# Supplementary Note: Stepwise Substitutions in a Designed Minibinder against the Transposon-Encoded Protein TnpV

## The starting design and how it sits

The target was the bacterial transposon-encoded protein TnpV; the sequence used may be a single domain of it. The binder was a minibinder of 65 residues. Every structure and every outcome described here was computed, not measured, so no statement about binding has been tested by experiment.

Target sequence: MDKYIYDDKNGLWYELQGDYYIPCLILPAEKKQPIGLWGQRHLRYLKEYRRATYITLFTSGRLNNYLADIDRQAQERMERLTEQMKRAQGITEQLKAENTLEWTQRMNNIRACAKEIVEKEIIFA

Starting design: SVSDEEEEKFEERLRKRLQEELEKALKEAERVKGTGVKTVPIGPFSIRDPYGEIIEFKFEIIIVN

Here is the predicted structure of the unmutated complex.
Amino acid sequence: MDKYIYDDKNGLWYELQGDYYIPCLILPAEKKQPIGLWGQRHLRYLKEYRRATYITLFTSGRLNNYLADIDRQAQERMERLTEQMKRAQGITEQLKAENTLEWTQRMNNIRACAKEIVEKEIIFA
Amino acid sequence: SVSDEEEEKFEERLRKRLQEELEKALKEAERVKGTGVKTVPIGPFSIRDPYGEIIEFKFEIIIVN
Repeated sequence: MDKYIYDDKNGLWYELQGDYYIPCLILPAEKKQPIGLWGQRHLRYLKEYRRATYITLFTSGRLNNYLADIDRQAQERMERLTEQMKRAQGITEQLKAENTLEWTQRMNNIRACAKEIVEKEIIFA
Repeated sequence: SVSDEEEEKFEERLRKRLQEELEKALKEAERVKGTGVKTVPIGPFSIRDPYGEIIEFKFEIIIVN
């Protein structure tokens, strides 16, 4: 008999404790992972605009891991988008050396554009 | 709008209530073990969130006979 089973219908794990399968609901536990700025922004969004999702993640004990994954996804997407836009605009190390101000202004614009995309697709989705 | 403090207080109220309902359900499950009952409810119960919405919770313990 398995120690853990998953019920697809309610999205809960159950743990075998003696003669019972008990749902893995929120328990007193130490926090496991630090949450970065992307995860914190997404958490605020969930709490305000996605109440059902937030409550489900909170009561099932999955919230911290979910937010850590959001952090990772957002950081990876930012990196990919920034590099893609940098290449598409022909921004090079030579430009950085020859005109550092222009290079900085272009990179800031790219980061702002990428940030907007990540917010729309991941953080405020 | 709801502050972080208000939300944290709600989360603590919810955690405490879930623990209380689980403890009640475990006592009932022990009482009915061996009678053919397969599940015992945790709750249902309702709690008001900081936005004023009433949220209902219902879960079950599964008895392994």

In the starting model, the binder's long first helix lay against target helical residues between K47 and F58. Binder E7 and E11 faced the basic target residues K47 and R51, E11 also hydrogen-bonded to target Y54, and binder F10 and L14 packed on target I55 and F58. Further along the helix, R15 and L18 met target I26, while A29 and E30 met target Y20. The binder's last strand, F59 to I63, ran beside target strand residues such as Y14, Y20 and Y21, and I55 and F57 on the preceding strand packed on target I55. Each design below is compared with the current lead, meaning the best design so far.

## E7->A, E11->D, Q19->M

These three substitutions all fell on the first helix. E7 packed on target K47 and formed a salt bridge with target R51. E11 formed a salt bridge with target K47, hydrogen-bonded to target Y54 and packed on target F58. Q19 had no steady target contact. The combination was predicted to diminish binding greatly, and the lead was kept. The model gave no reliable interface, so new contacts cannot be read. Alanine at 7 removes a negative charge facing basic residues, which may have contributed, but the three changes were not separated.

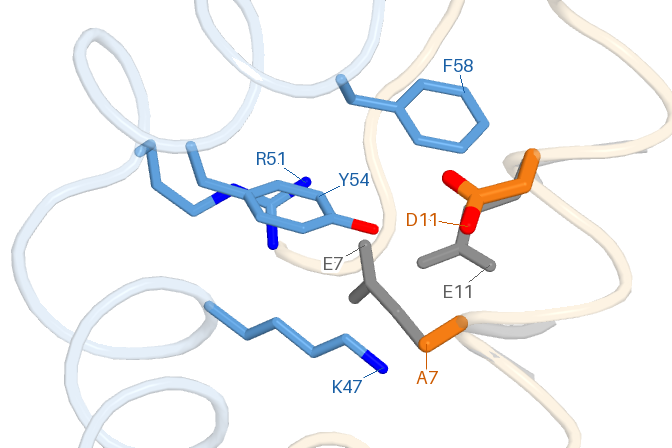
Binder substitutions E7->A and E11->D near target K47, R51, Y54 and F58, with the old side chains gray, the new ones orange, the target's residues blue, and the variant laid onto the earlier design's pose. In every panel, a dashed line is a polar contact in that particular model; some don't hold up in repeat predictions, and the text doesn't count them.

## A29->Y, E30->I, V64->K

A29 packed on target Y20, and E30, beside it on the helix, hydrogen-bonded to the same tyrosine. V64, near the binder's end, packed on target M1, D19, Y20 and Y21 and paired through its backbone with target D19. Predicted binding was essentially unchanged, so these substitutions were not carried forward. Y29 and I30 both still packed on target Y20. K64 formed a salt bridge with target D7, packed on target Y14 and moved its backbone pairing to target Y21, while K33 lost its contacts with target D19. These gains and losses may simply have offset one another.

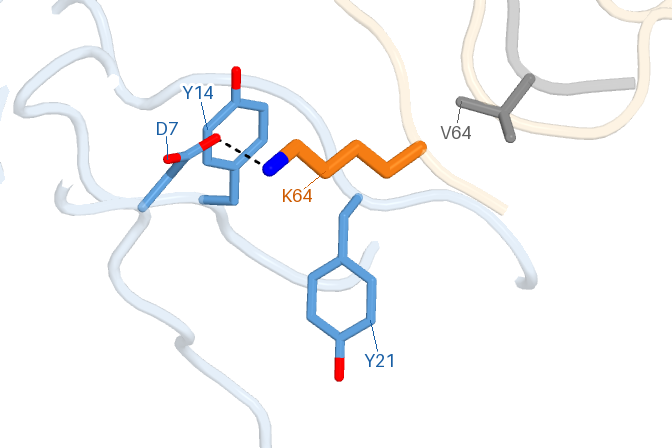
Binder substitution V64->K near target D7, Y14 and Y21, with the old binder laid onto the new pose.

## Q19->E, Y51->L

Q19 had no steady target contact. Y51, in a loop, packed on target E48 and R51. The design was predicted to bind about as well as the lead, which stayed in place. E19 still made no steady contact, and L51 kept its packing on target R51 but lost target E48. Elsewhere, binder E7 now packed on target Y54 and L14 on target T59. Leucine is smaller than tyrosine, which fits the narrower contact, yet the loss carried no visible cost in this pairing.

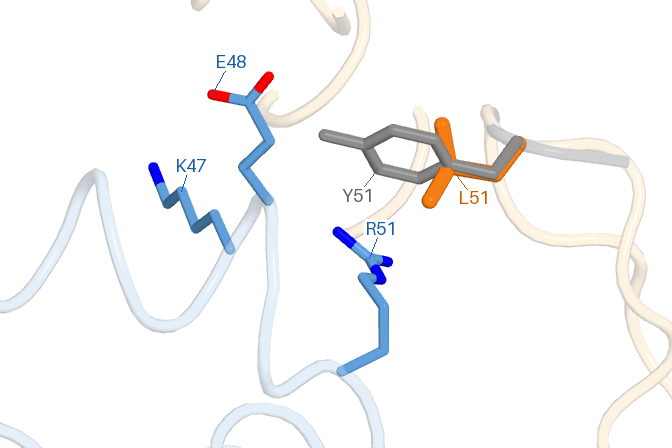
Binder substitution Y51->L near target K47, E48 and R51.

## I55->F, E60->Y

I55, on the third strand, packed on the target residue of the same name and number, I55. E60, on the fourth strand, only grazed target Y14, Y21 and P23. Together the two substitutions were predicted to boost binding plainly, and this design became the current lead. F55 now reached target R51 and A52 as well as I55, and the backbone of Y60 hydrogen-bonded to target Y14. Binder L14, L18 and F57 all gained packing on target T59, though Y51 lost target E48. The larger aromatic side chain at 55 probably helped by covering more of the target helix, but the share owed to Y60 is unknown.

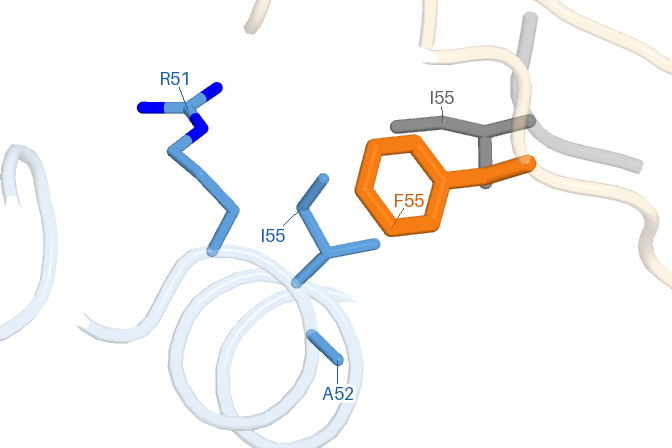
Binder substitution I55->F near target R51, A52 and I55.

## L18->I, I47->M, Y60->H

L18 packed on target I26 and T59. I47 had no steady target contact, and the backbone of Y60 hydrogen-bonded to target Y14. Once more binding was predicted to improve plainly, and all three substitutions were carried forward in a new lead. I18 packed on target L25 and I26, giving up T59. M47 still touched nothing steadily, H60 made only slight contact with target Y14 and P23, and E11 lost its salt bridge with target K47. The contacts do not explain the gain.

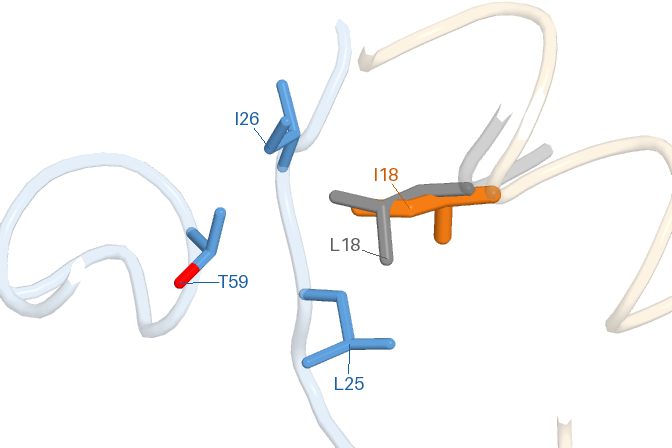
Binder substitution L18->I near target L25, I26 and T59.

## E11->A, Y51->K

In the new lead, E11 hydrogen-bonded to target Y54 and packed on target F58, while Y51 packed on target E48 and R51. The pair of substitutions was predicted to diminish binding greatly, and the lead did not change. No dependable interface was modelled. Alanine cannot make the side-chain hydrogen bond, and a lysine at 51 would bring positive charge towards target R51; either could have hurt, and the pairing cannot say which.

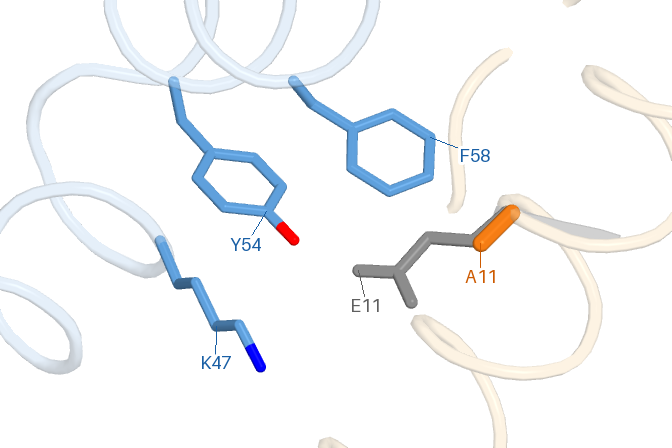
Binder substitution E11->A near target K47, Y54 and F58, with the variant laid onto the earlier design's pose.

## R15->L, N65->T

R15 packed on target I26 from the middle of the helix, and N65, the last residue, had no steady target contact. Predicted binding barely moved, and the lead was retained. L15 kept target I26 and added target F58, T65 remained without a steady contact, and neighbouring I18 lost its packing on target I26. Leucine suits this greasy patch, but its gain may have been cancelled by the loss at I18.

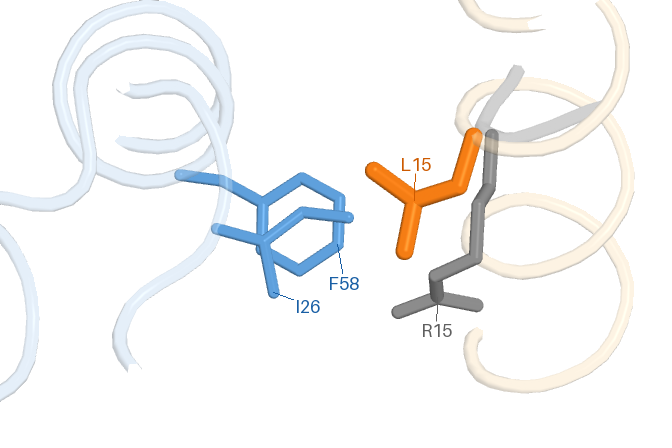
Binder substitution R15->L near target I26 and F58.

## E7->Q, E11->L, E30->K

E7 held a salt bridge with target R51, E11 hydrogen-bonded to target Y54 and packed on target F58, and E30 hydrogen-bonded to target Y20. This triple change was predicted to diminish binding greatly, so none of it was kept. Q7 packed on target K47 without the salt bridge, L11 packed on target Y54 and F58 without the hydrogen bond, and K30 hardly met target Y20. Binder L14 also lost target F58 and T59. Replacing three acidic residues gave up charge and polar contacts together, a likely but unseparated cause.

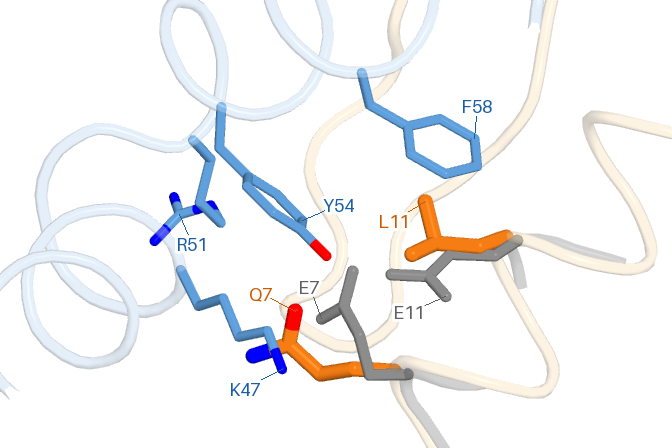
Binder substitutions E7->Q and E11->L near target K47, R51, Y54 and F58.

## E7->Q, P50->Q, H60->I

Here E7 again began with its salt bridge to target R51, P50 only brushed the same arginine, and H60 made slight contact with target Y14 and P23. Binding was predicted to fall plainly, though less severely than in the preceding design, and the lead stood. Q7 and Q50 both hydrogen-bonded to target R51, and I60 packed on target Y14, but I62 lost its packing on target Y21. A neutral glutamine cannot replace the charge pairing of E7, which may account for part of the drop.

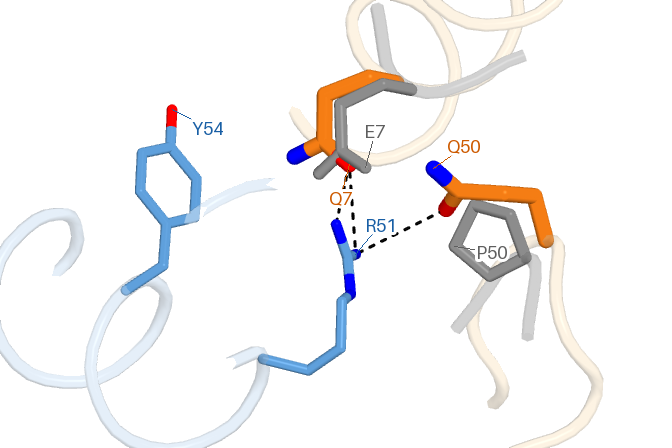
Binder substitutions E7->Q and P50->Q near target R51 and Y54.

## L14->V, D49->T

L14 packed on target F58 and T59, and D49, on the second strand, formed a salt bridge with target R51. The outcome was a large predicted loss of binding, and the lead was unchanged. V14 kept target F58 but not T59, and T49 had no steady contact. E7 turned from target R51 to R44 and K47, leaving R51 without either salt bridge, and F55 lost its packing there too. A smaller side chain at 14 and a lost charge at 49 both fit the decline.

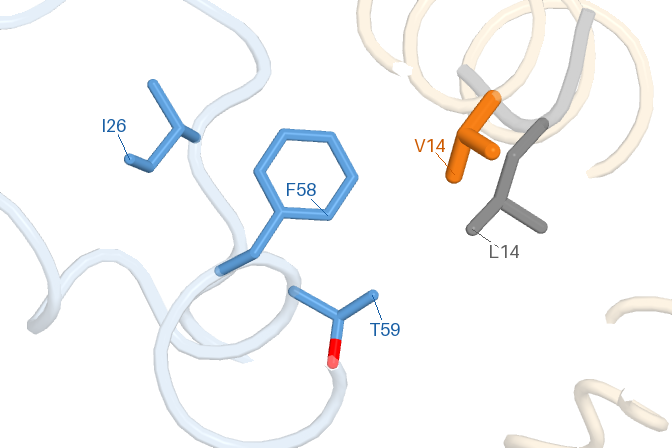
Binder substitution L14->V near target I26, F58 and T59.

## L14->A, F57->Y

L14 packed on target F58 and T59, and F57, on the third strand, on target I55 and T59. The two substitutions were predicted to diminish binding greatly and were dropped. A14 had no steady target contact, and Y57 kept target T59 but lost I55. F55 also lost target R51, and I61 lost target I22. Alanine is probably too small to fill the place of leucine, although the change at 57 may have added to the damage.

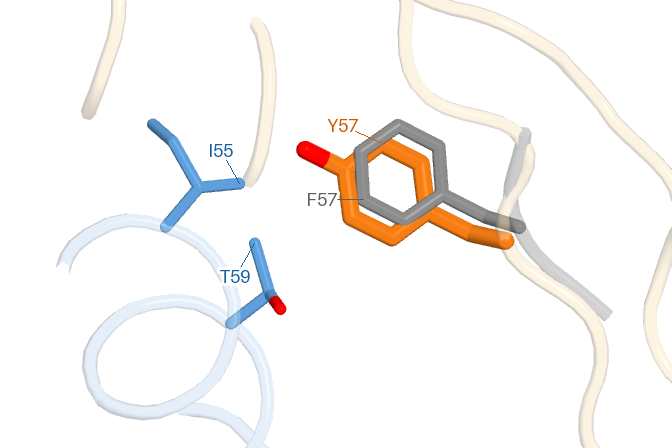
Binder substitution F57->Y near target I55 and T59.

## Y51->S, F55->W, I61->S

Y51 packed on target E48 and R51, F55 on target R51, A52 and I55, and I61, on the fourth strand, on target Y20 and I22. A large drop in binding was predicted, and the lead remained. The modelled interface was too uncertain to interpret. Serine is small and polar, so it would be expected to pack poorly in place of tyrosine or isoleucine; whether tryptophan at 55 also hurt cannot be told.

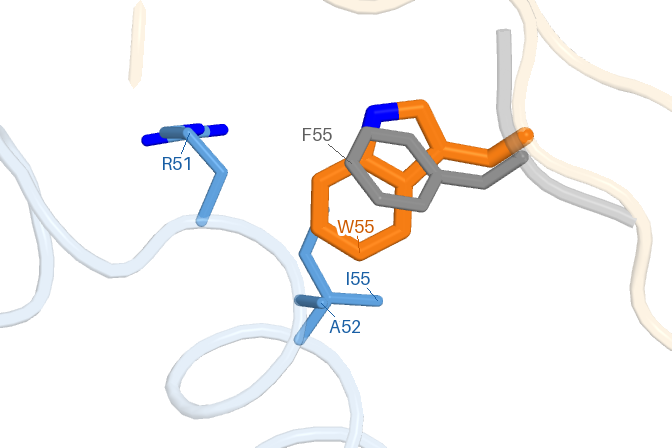
Binder substitution F55->W near target R51, A52 and I55, with the variant laid onto the earlier design's pose.

## R15->G, D49->Y, F57->N

R15 packed on target I26, D49 formed a salt bridge with target R51, and F57 packed on target I55 and T59. Together the replacements were predicted to diminish binding greatly, and the lead held. No trustworthy set of contacts emerged. Asparagine is a polar substitute for a greasy aromatic, and tyrosine lacks the charge of aspartate, so both are plausible contributors.

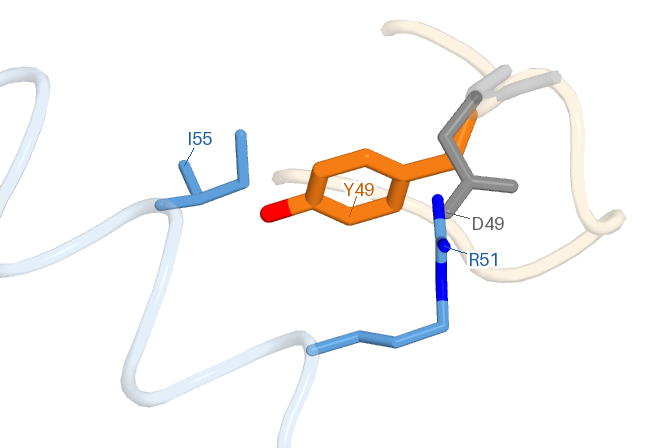
Binder substitution D49->Y near target R51 and I55.

## R15->W, K33->Y

R15 packed on target I26, and K33, in the loop after the helix, packed on target D19 and formed a salt bridge with it. The design was predicted to bind about as well as the lead, which was kept. W15 still packed on target I26 and Y33 on target D19, but the salt bridge was gone, as were E30's hydrogen bonds to target Y20. Retained packing may have made up for the lost polar contacts.

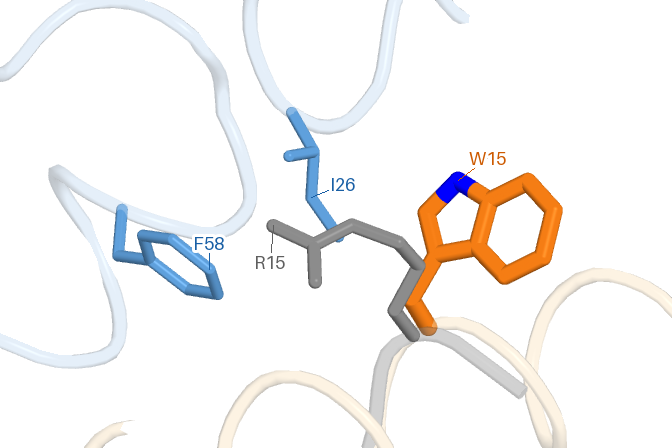
Binder substitution R15->W near target I26 and F58.

## E7->L, E11->Q, Y51->F

E7 formed a salt bridge with target R51, E11 hydrogen-bonded to target Y54 and packed on target F58, and Y51 packed on target E48 and R51. Binding was predicted to diminish greatly, and the lead was not replaced. The model could not place the interface reliably. Two negative charges were lost opposite a basic stretch of the target, the likeliest common thread, but one that remains an inference.

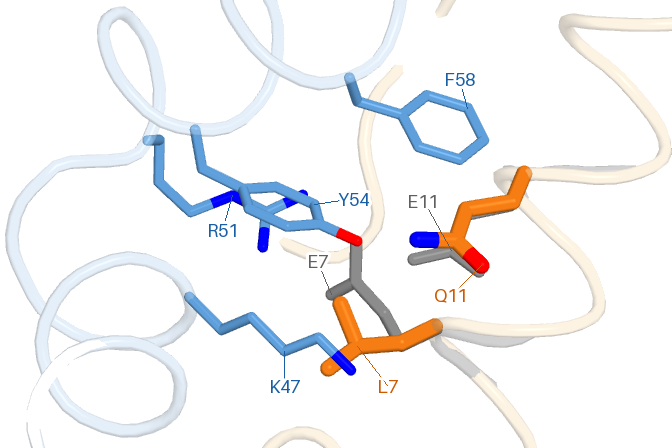
Binder substitutions E7->L and E11->Q near target K47, R51, Y54 and F58, with the variant laid onto the earlier design's pose.

## F10->I, F57->Y, I61->V

F10 packed on target I55, F57 on target I55 and T59, and I61 on target Y20 and I22. The combination was predicted to diminish binding greatly, and the lead carried on. I10 had no steady target contact, Y57 kept target I55 but lost T59, and V61 kept target Y20 but lost I22. Binder L26 gained target I22. Less greasy surface was buried at several points, which may explain the fall.

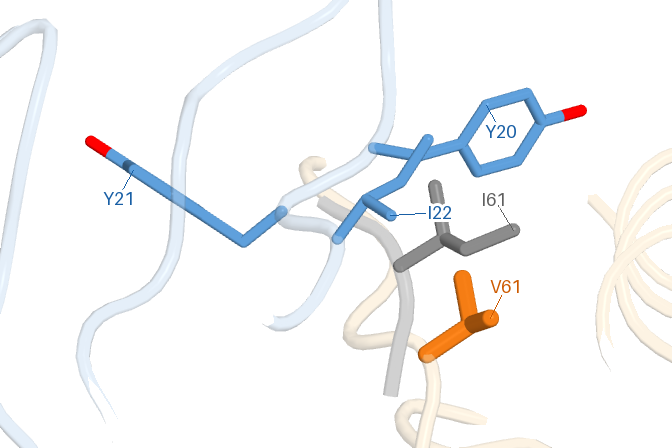
Binder substitution I61->V near target Y20, Y21 and I22.

## L14->E, A29->L

L14 packed on target F58 and T59, and A29 packed on target Y20. The prediction was a large loss of binding, so the lead was kept. No interface could be modelled with confidence. A charged glutamate in place of leucine, against target F58, is a likely reason, though the effect of L29 was not isolated.

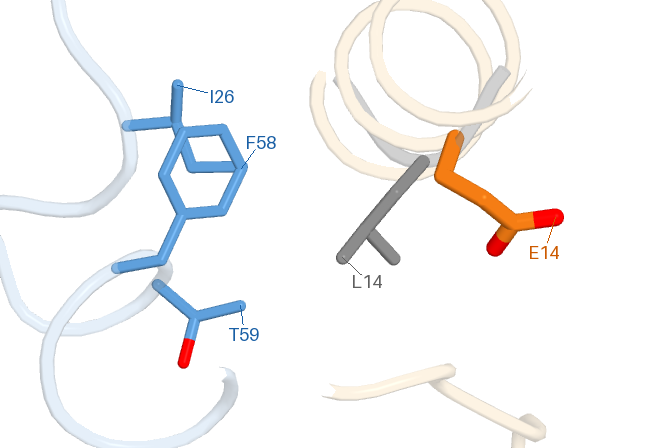
Binder substitution L14->E near target I26, F58 and T59, with the variant laid onto the earlier design's pose.

## E11->F, H60->W

E11 hydrogen-bonded to target Y54 and packed on target F58, while H60 made slight contact with target Y14 and P23. Binding was predicted to diminish greatly, and the lead was left as it was. F11 packed on target Y54 and F58 but lacked the hydrogen bond, and W60 still made only light contact. L14 lost target F58 and T59, and I18 lost target I26. The bulky ring at 11 may have disturbed its neighbours.

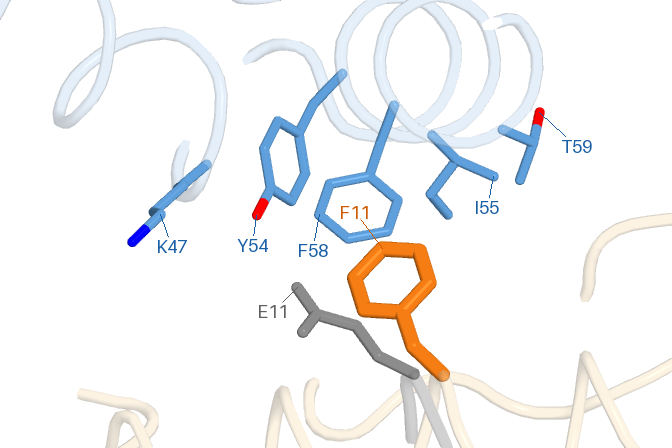
Binder substitution E11->F near target K47, Y54, I55, F58 and T59.

## The overall best design

The best design carried I55->F, L18->I, I47->M and E60->H relative to the start, and its predicted binding was far better.

Final design: SVSDEEEEKFEERLRKRIQEELEKALKEAERVKGTGVKTVPIGPFSMRDPYGEIFEFKFHIIIVN

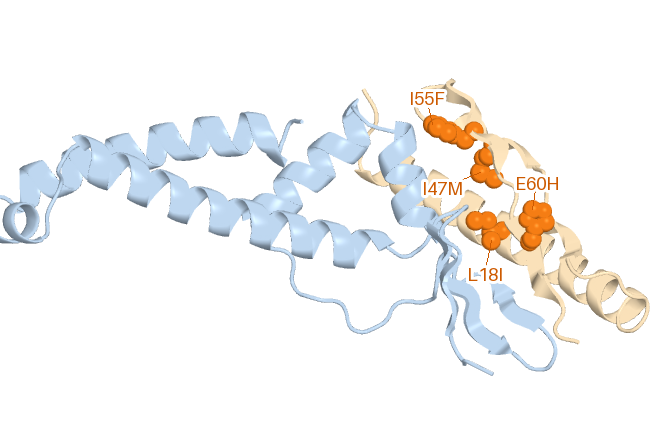
The whole final complex, with the target pale blue, the binder pale orange, and the side chains that differ from the start shown as orange spheres.

## What this target wants from a binder

The predictions favor a helix that sets acidic and greasy side chains against target residues K47 to T59. Glutamate is favored at binder position 11: alanine, aspartate, leucine, glutamine and phenylalanine all appeared in designs predicted to be far worse, though always with other changes. An acid at 7 and another at 49 also look valuable opposite target R51, with the same caution.

Position 14 favors leucine, since valine, alanine and glutamate each accompanied a large predicted loss. Phenylalanine is favored at 55 and 57, and F10 and I61 are best left greasy and full-sized. None of these preferences was tested alone.

Other positions look more forgiving. R15 accepted leucine or tryptophan, and Y51 accepted leucine, with little predicted change. The hydrogen bonds from E30 to target Y20 were lost in two designs that held level, so they seem dispensable in some settings. At 60, tyrosine and then histidine came with gains, while isoleucine and tryptophan came with losses, so its role is unsettled.

What the predictions advise against is stripping negative charge from the face opposite target K47 and R51, or shrinking or charging the greasy contact at 14. More contacts alone are no guarantee: the step that brought in I18, M47 and H60 improved the prediction without an obvious gain in contacts.